# Mutations in a minibinder against an organic solvent tolerance-like N-terminal domain-containing protein

The target was a bacterial organic solvent tolerance-like N-terminal domain-containing protein.

Target sequence: MFKFLLTLISLVFSLTPSFAEGIKIDAKSFKAYGENKVSYTGNVKVTIGSRGELTCDVLTVYLNDKGDVKKVSANGHVRYSDETYTIVGKMAEYDPINSLVIFTGNVVVKTESGILKGDKAFFNLKTKRFEMFSNEKVRTVFKIQEKVNGEEKASTG

Starting binder sequence: DEDYDYYVFYLDGNRFIMFPLPSKEAAEEEREELKEESDDKDSKVVIVKHDEVPEAFEEILKEIEEQ

Modelled complex:
Amino acid sequence: MFKFLLTLISLVFSLTPSFAEGIKIDAKSFKAYGENKVSYTGNVKVTIGSRGELTCDVLTVYLNDKGDVKKVSANGHVRYSDETYTIVGKMAEYDPINSLVIFTGNVVVKTESGILKGDKAFFNLKTKRFEMFSNEKVRTVFKIQEKVNGEEKASTG
Amino acid sequence: DEDYDYYVFYLDGNRFIMFPLPSKEAAEEEREELKEESDDKDSKVVIVKHDEVPEAFEEILKEIEEQ
Repeated sequence: MFKFLLTLISLVFSLTPSFAEGIKIDAKSFKAYGENKVSYTGNVKVTIGSRGELTCDVLTVYLNDKGDVKKVSANGHVRYSDETYTIVGKMAEYDPINSLVIFTGNVVVKTESGILKGDKAFFNLKTKRFEMFSNEKVRTVFKIQEKVNGEEKASTG
Repeated sequence: DEDYDYYVFYLDGNRFIMFPLPSKEAAEEEREELKEESDDKDSKVVIVKHDEVPEAFEEILKEIEEQ
């Protein structure tokens, strides 16, 4: 039963603009609220294609009347990672119509060259535009790779 | 998809923006748009060739910390 429900949810996701990338959602529980809202709770893990991964406490998918994804909201200990970025925040939202991903709440973006910290981060999946915003200042921590075999080191501010 | 040969970096006191562009001409147009939209005359816009991004990114990170 649980595998059947996850399969149905994956099929619904496959009807979105991101279907070409392959989306898989793993969670402890799932609840549908009518036909327009689905919530995943408990160690939520979203696999995005072969390279991207997002984890959070609660993931909510909002659908329009045709069953297309209108918005995806991730809440609680949000972490996204791929080959290029690691992004952490309290919340993230995905707007497939505008191809926009927004992270909010003590946002940290880690790259190979360093770390950016602020209040909000915006990523446009079509243009690859990145923006970091802070009410005070966008902060950075320069990451230095040490001479340790294969191990990454966290940078310090 | 297009090869992206250039990046534009924008920095002011509250915002950091970064995106790729296919040519130097496109990057210069975007730089002018960013400066026109900015209320901060001390905002900084840097155009960087794709293969020079690691070094240029380090310099931009230093400028963010100086603010």

Every structure and binding outcome described here was predicted by computation rather than measured.

## Round 1: I64S + E65M

In the binder's second helix, I64 lay against target V138 and R139, and E65 against target T140. The double mutant ranked worse than the starting design and was dropped. It could not be placed reliably on the target. Serine may have removed useful hydrophobic contact, but the two mutations were not tested separately.

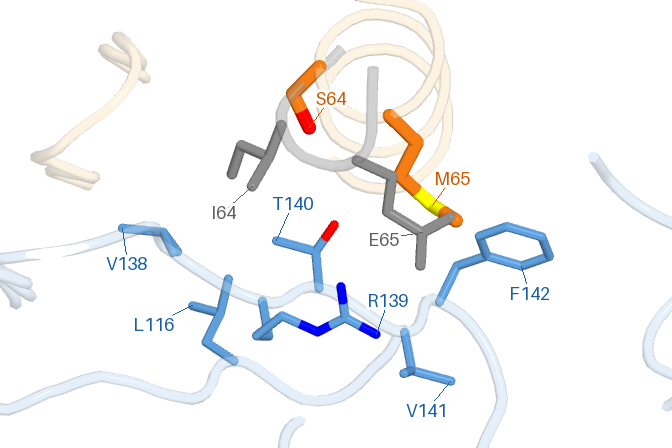
I64S and E65M near target V138, R139 and T140, with old side chains in gray, new ones in orange and target residues in blue. Dashes in these pictures mark polar contacts in a single prediction; the description keeps to bonds found in a majority of the models.

## Round 2: P20R + E66Y

P20, in the binder's second strand, rested on target K128, while helical E66 only grazed target K137. The variant scored far below the starting design. No dependable binding mode emerged. Arginine beside K128 might have caused charge repulsion, although E66Y could also have contributed.

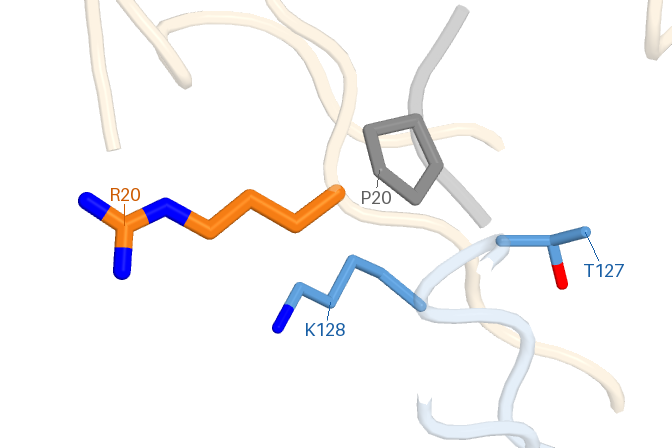
P20R beside target T127 and K128.

## Round 3: F19E

F19, in the second strand, leaned on target R129. Glutamate was predicted to be helpful, and this variant became the working design. E19 kept the contact and added a salt bridge to R129, suggesting that an opposite charge suited this arginine better than an aromatic ring. The binder also shifted: its G13 formed a backbone hydrogen bond with target V138, and its Y4 and L61 met target K128 and S113, respectively.

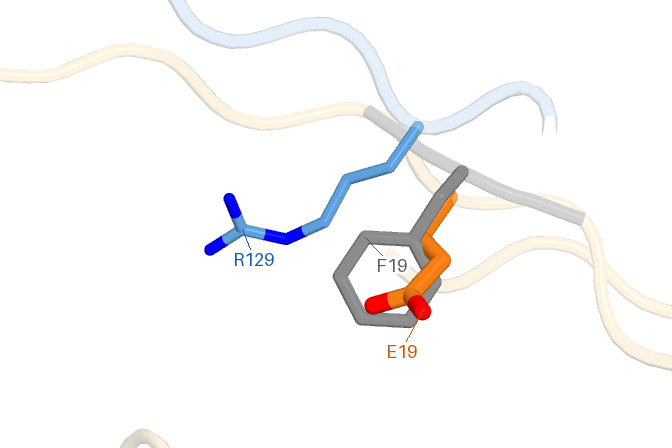
F19E beside target R129, with the old binder laid onto the new pose.

## Round 4: R15M

R15, also in the second strand, formed a salt bridge with target E131 and touched F133, but lay near the like-charged R129. Methionine came out far behind the working design in the prediction. M15 merely rested against E131, and binder L61 and I64 lost contact with target S113 and R139, respectively. The salt bridge was probably worth more than any relief from repulsion.

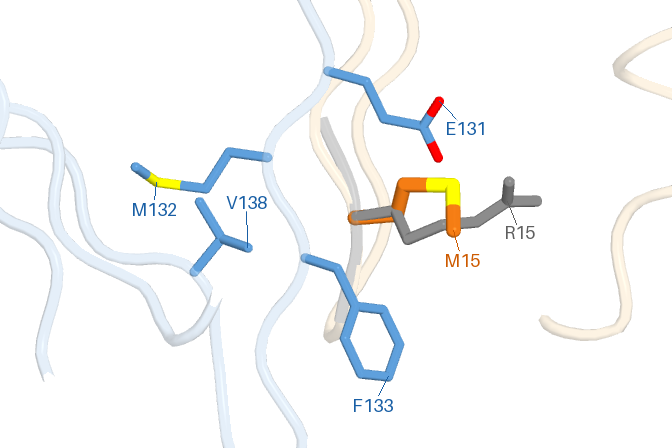
R15M near target E131 and F133.

## Round 5: L11Y + F57L

L11, in the first strand, had no consistent target contact, and F57, in the second helix, lay against target S113. The pair ranked far better and was carried forward. Y11 likewise made no lasting contact, and L57 stayed on S113. The backbone of binder P54 gained a hydrogen bond to S113, while binder R15 left target F133 and binder I64 left target V138 and R139. The smaller leucine may have let the helix settle more favorably, but neither mutation could be credited alone.

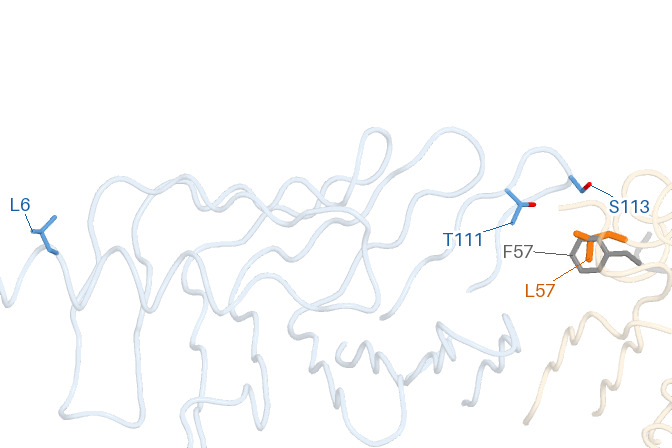
F57L near target T111 and S113.

## Round 6: E19D

Binder E19 lay along target R129 and formed a salt bridge with it. Aspartate was predicted to be harmless, ranking about level, and the working design kept E19. D19 preserved both interactions, and binder E30 also paired with R129. Negative charge apparently mattered more here than side-chain length.

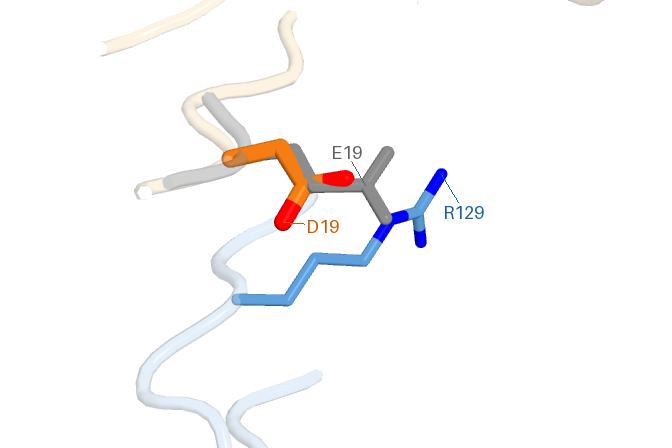
E19D beside target R129.

## Round 7: L57V

Binder L57 sat against target S113. Valine scored far below the working design. The binder moved, leaving V57 brushing F2 and L5 in the target's hydrophobic N-terminal segment, which binder Y4, Y7 and F9 also contacted. Binder P54 and L61 lost target S113, and binder F16 lost target L116. Valine, shorter and less suited to helices than leucine, may have failed to hold the helix in place.

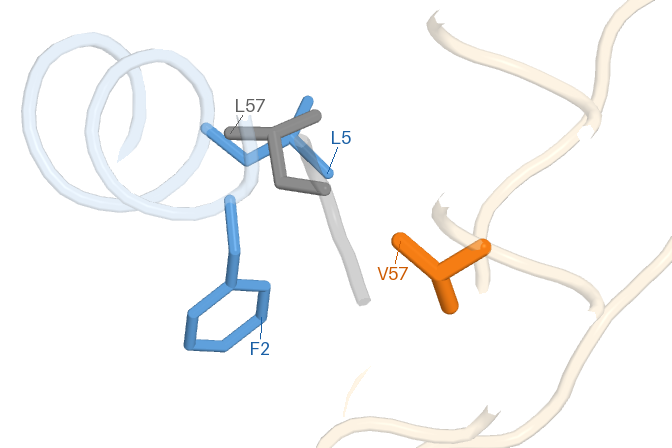
L57V near target F2 and L5, with the old binder laid onto the new pose.

## Round 8: R15P + I64L + E65A

Binder R15 paired with target E131, while I64 touched target T140 and E65 skimmed target T140 and F142. The combination was expected to hurt greatly. P15 contacted target F133 with no salt bridge, L64 and A65 made only glancing contacts, and binder N14 lost hydrogen bonds to the backbone of target S134 and N135. Proline lacks both a charge and a backbone NH and plausibly disturbed the strand, though its effect was not isolated.

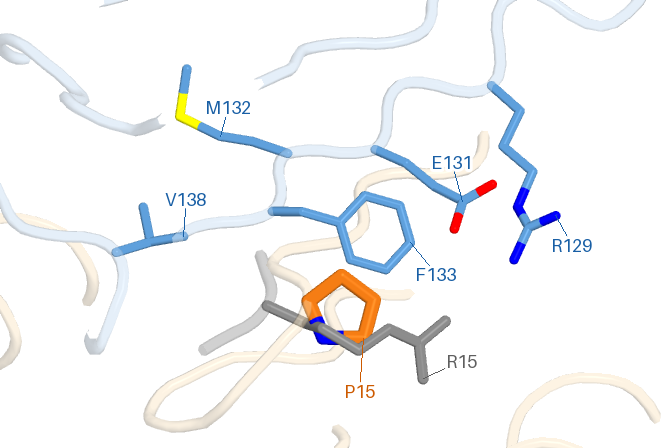
R15P near target R129, E131 and F133.

## Round 9: G13R + L57P

G13, in a binder loop, shared a backbone hydrogen bond with target V138, and L57 rested on target S113. The variant ranked far worse. In a shifted pose, R13 kept that bond and added contacts with target E136 and K137, but P57 had no stable partner. Binder P54 lost its bond to S113, and binder L61 left target L116 and T140. Proline may have distorted the helix, although losing the flexible glycine could also have mattered.

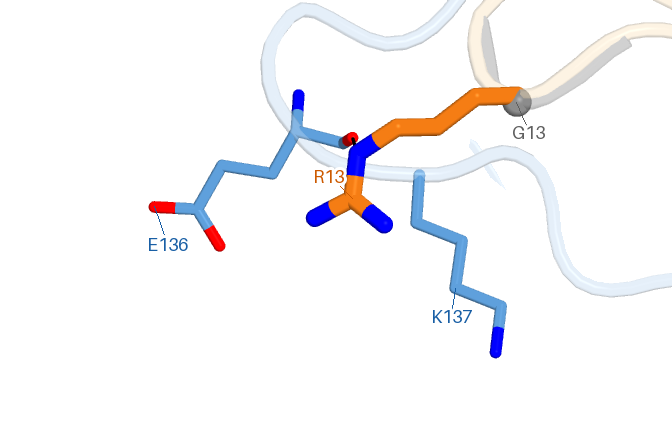
G13R near target E136 and K137, with the old binder laid onto the new pose.

## Round 10: F16L + P20T + E65V

F16, in the second strand, nestled against target L116 and F130 and paired its backbone with M132. Binder P20 touched target K128, and E65 grazed target T140 and F142. The triple mutant came out far behind in the prediction. It had no reliable placement, so new contacts could not be assigned. Changing two packing residues on one strand was a possible cause.

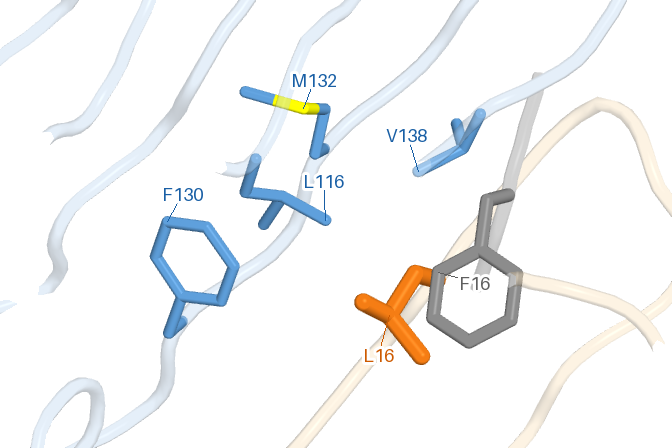
F16L near target L116, F130 and M132.

## Round 11: Y4M + L61V

Y4, in a binder loop, lightly touched target K126, T127 and K128, while helical L61 fitted among target S113, G114, L116, T140 and F142. The pair was predicted to be very harmful. M4 made no persistent contact, and V61 retained only T140 and F142, adding a backbone hydrogen bond to T140. Valine was probably too short to span this patch, though a cost from Y4M was not excluded.

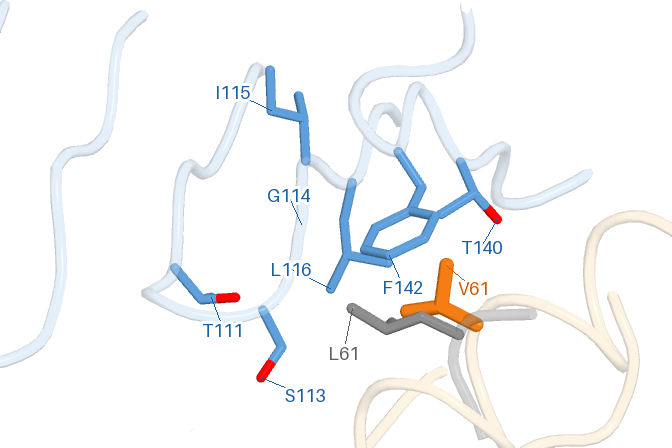
L61V among target S113, G114, L116, T140 and F142.

## Round 12: N14K + L57F + E65N

Binder loop residue N14 touched target F133 and hydrogen-bonded to the backbone of S134, N135 and E136. L57 lay on target S113, and E65 brushed target T140 and F142. This variant scored below the working design. K14 kept only part of the hydrogen-bond network, F57 contacted target T111 and S113, and N65 bonded to T140. Binder P54 lost the bond to S113 that had appeared in round 5. The losses at positions 14 and 54 may have outweighed the added contacts.

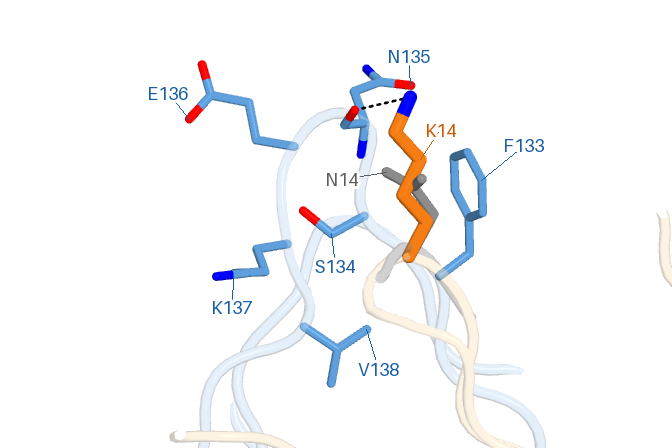
N14K beside target F133, S134, N135 and E136.

## Round 13: R15Q

Binder R15 held its salt bridge to target E131, close to target R129. Glutamine ranked worse. Q15 lay against E131 and hydrogen-bonded to it. Together with the methionine and proline variants, this suggested that a neutral side chain could not fully replace the charge pair, even when it was polar.

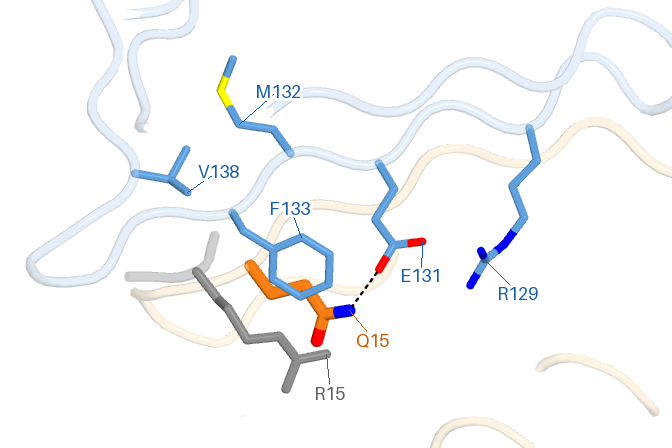
R15Q near target R129 and E131.

## Round 14: G13E + F16W + E58S

Binder G13 and F16 made backbone hydrogen bonds with target V138 and M132, respectively, with the F16 ring against target L116 and F130. Helical E58 scarcely reached target S113 and F142. The prediction put this variant far behind, and yielded no trustworthy arrangement of the complex. Tryptophan may have been too bulky, or glutamate may have strained the loop, but the causes could not be separated.

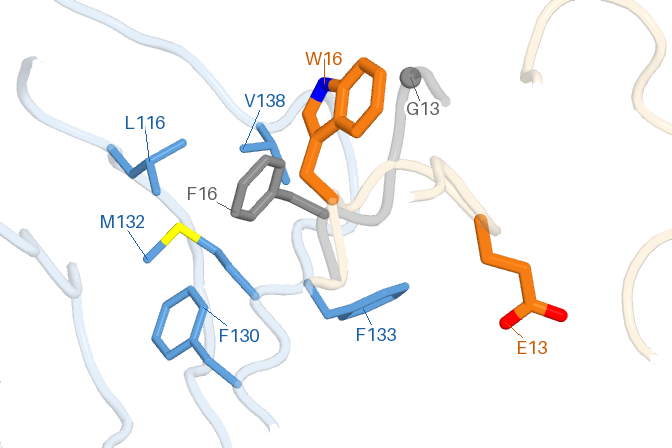
F16W and G13E near target L116, F130, M132 and V138, with the variant laid onto the earlier design's pose.

## Round 15: M18V

M18, in the second strand, lay against target Y85 and F130 and paired its backbone with F130. Valine was expected to hurt severely. V18 kept the backbone bond but exchanged both aromatic contacts for target I9. As in round 7, the binder shifted to contact the target's N-terminal segment, and its P54, L57 and L61 all left target S113. Valine probably lacked the reach to engage both rings.

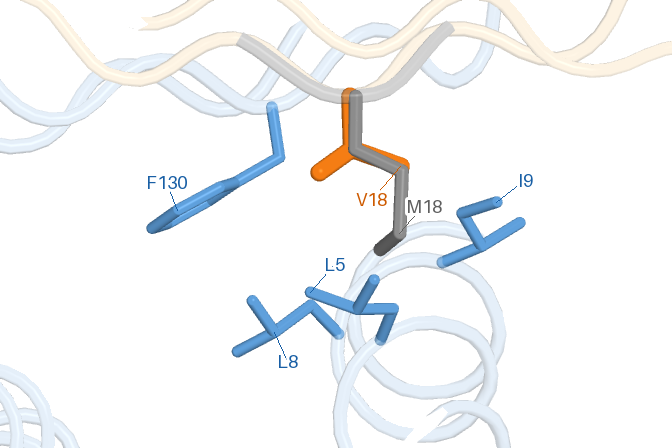
M18V near target I9 and F130, with the old binder laid onto the new pose.

## Round 16: M18V + K62W + E65L

Binder M18 contacted target Y85 and F130. On the helix, K62 rested on target F142 and E65 grazed target T140 and F142. The combination scored far below the working design. V18 held F130 but missed Y85, while W62 lay on F142 and L65 on both T140 and F142. The added hydrophobic surface on the helix apparently did not make up for the short side chain at position 18.

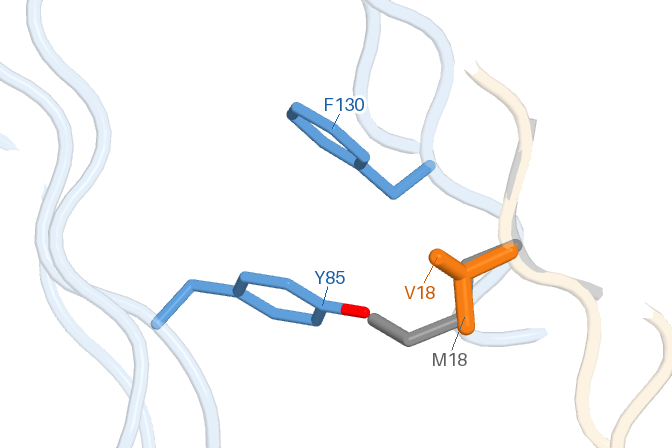
M18V beside target Y85 and F130.

## Round 17: M18A + E19K + L61E

Binder M18 touched target Y85 and F130, E19 paired with target R129, and L61 covered the patch around target G114 and L116. This variant ranked far worse. A18 kept only its backbone bond, K19 touched R129 without a salt bridge, and E61 contacted target V141 and F142. The binder shifted, bringing its F16 and L57 onto F142 while losing contacts with target S113. Lost packing, charge reversal and a charge in a largely nonpolar site were all plausible contributors.

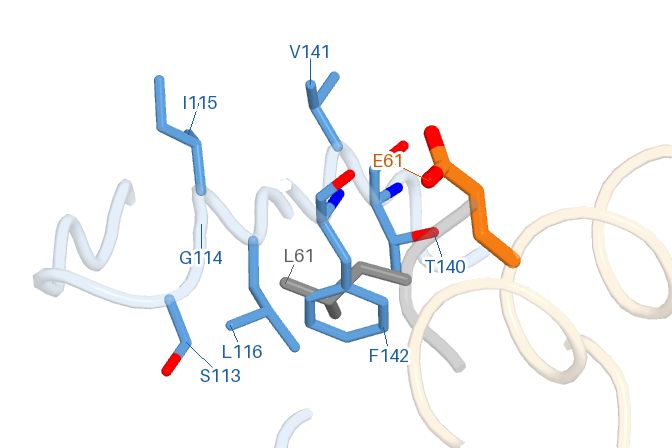
L61E near target L116, V141 and F142.

## Round 18: M18I + V53F + I60F

Binder M18 lay against target Y85 and F130, whereas V53 and I60, in the second helix, had no regular target contact. The variant came out ahead in the prediction and became the working design. I18 retained both aromatic contacts and the backbone bond, F53 reached target T84, and F60 made no sustained contact. Binder Y11 now touched target V138 and hydrogen-bonded to its backbone, while binder F16 lost F130. Isoleucine is β-branched like valine, so valine's problem at position 18 was more likely size than branching. The gain could not be assigned to any one mutation.

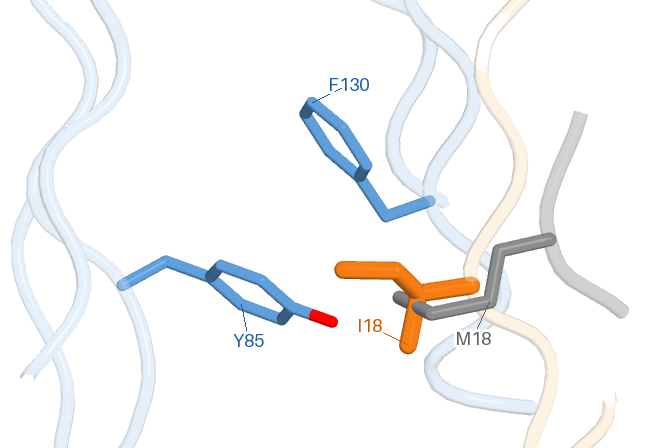
M18I beside target Y85 and F130.

## Final design: L11Y + M18I + F19E + V53F + F57L + I60F

The best design combined the mutations of rounds 3, 5 and 18. It ranked far better than the starting design, and its interface was predicted with confidence.

Final binder sequence: DEDYDYYVFYYDGNRFIIEPLPSKEAAEEEREELKEESDDKDSKVVIVKHDEFPEALEEFLKEIEEQ

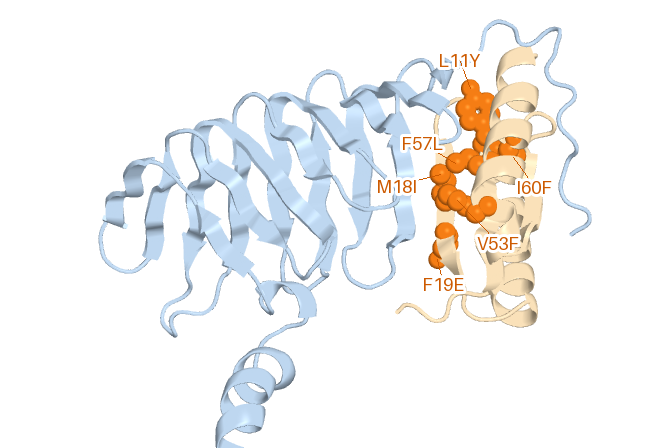
The whole final complex, with the target in pale blue, the binder in pale orange and side chains that differ from the start as orange spheres.

The predictions favored a binder whose loop and second strand paired with the target backbone, joining binder positions 13, 14, 16 and 18 to target V138, S134, M132 and F130. Along that strand, single mutations supported arginine at 15 opposite target E131, either acidic residue at 19 opposite target R129, and a hydrophobic side chain larger than valine at 18 against target Y85 and F130. Binder G13, N14, F16 and P20 also appeared worth keeping, although they were changed only in combinations.

On the second helix, the predictions favored leucine at 57 and 61, against the target surface around S113 and G114. Binder Y11, F53 and F60 belonged to favorable combinations, but their individual value was unresolved. The predictions disfavored removing the charge at 15 or placing valine at 18 or 57. With less certainty, because other mutations accompanied them, they also argued against proline at 15 or 57, lysine at 19, and a short or charged side chain at 61.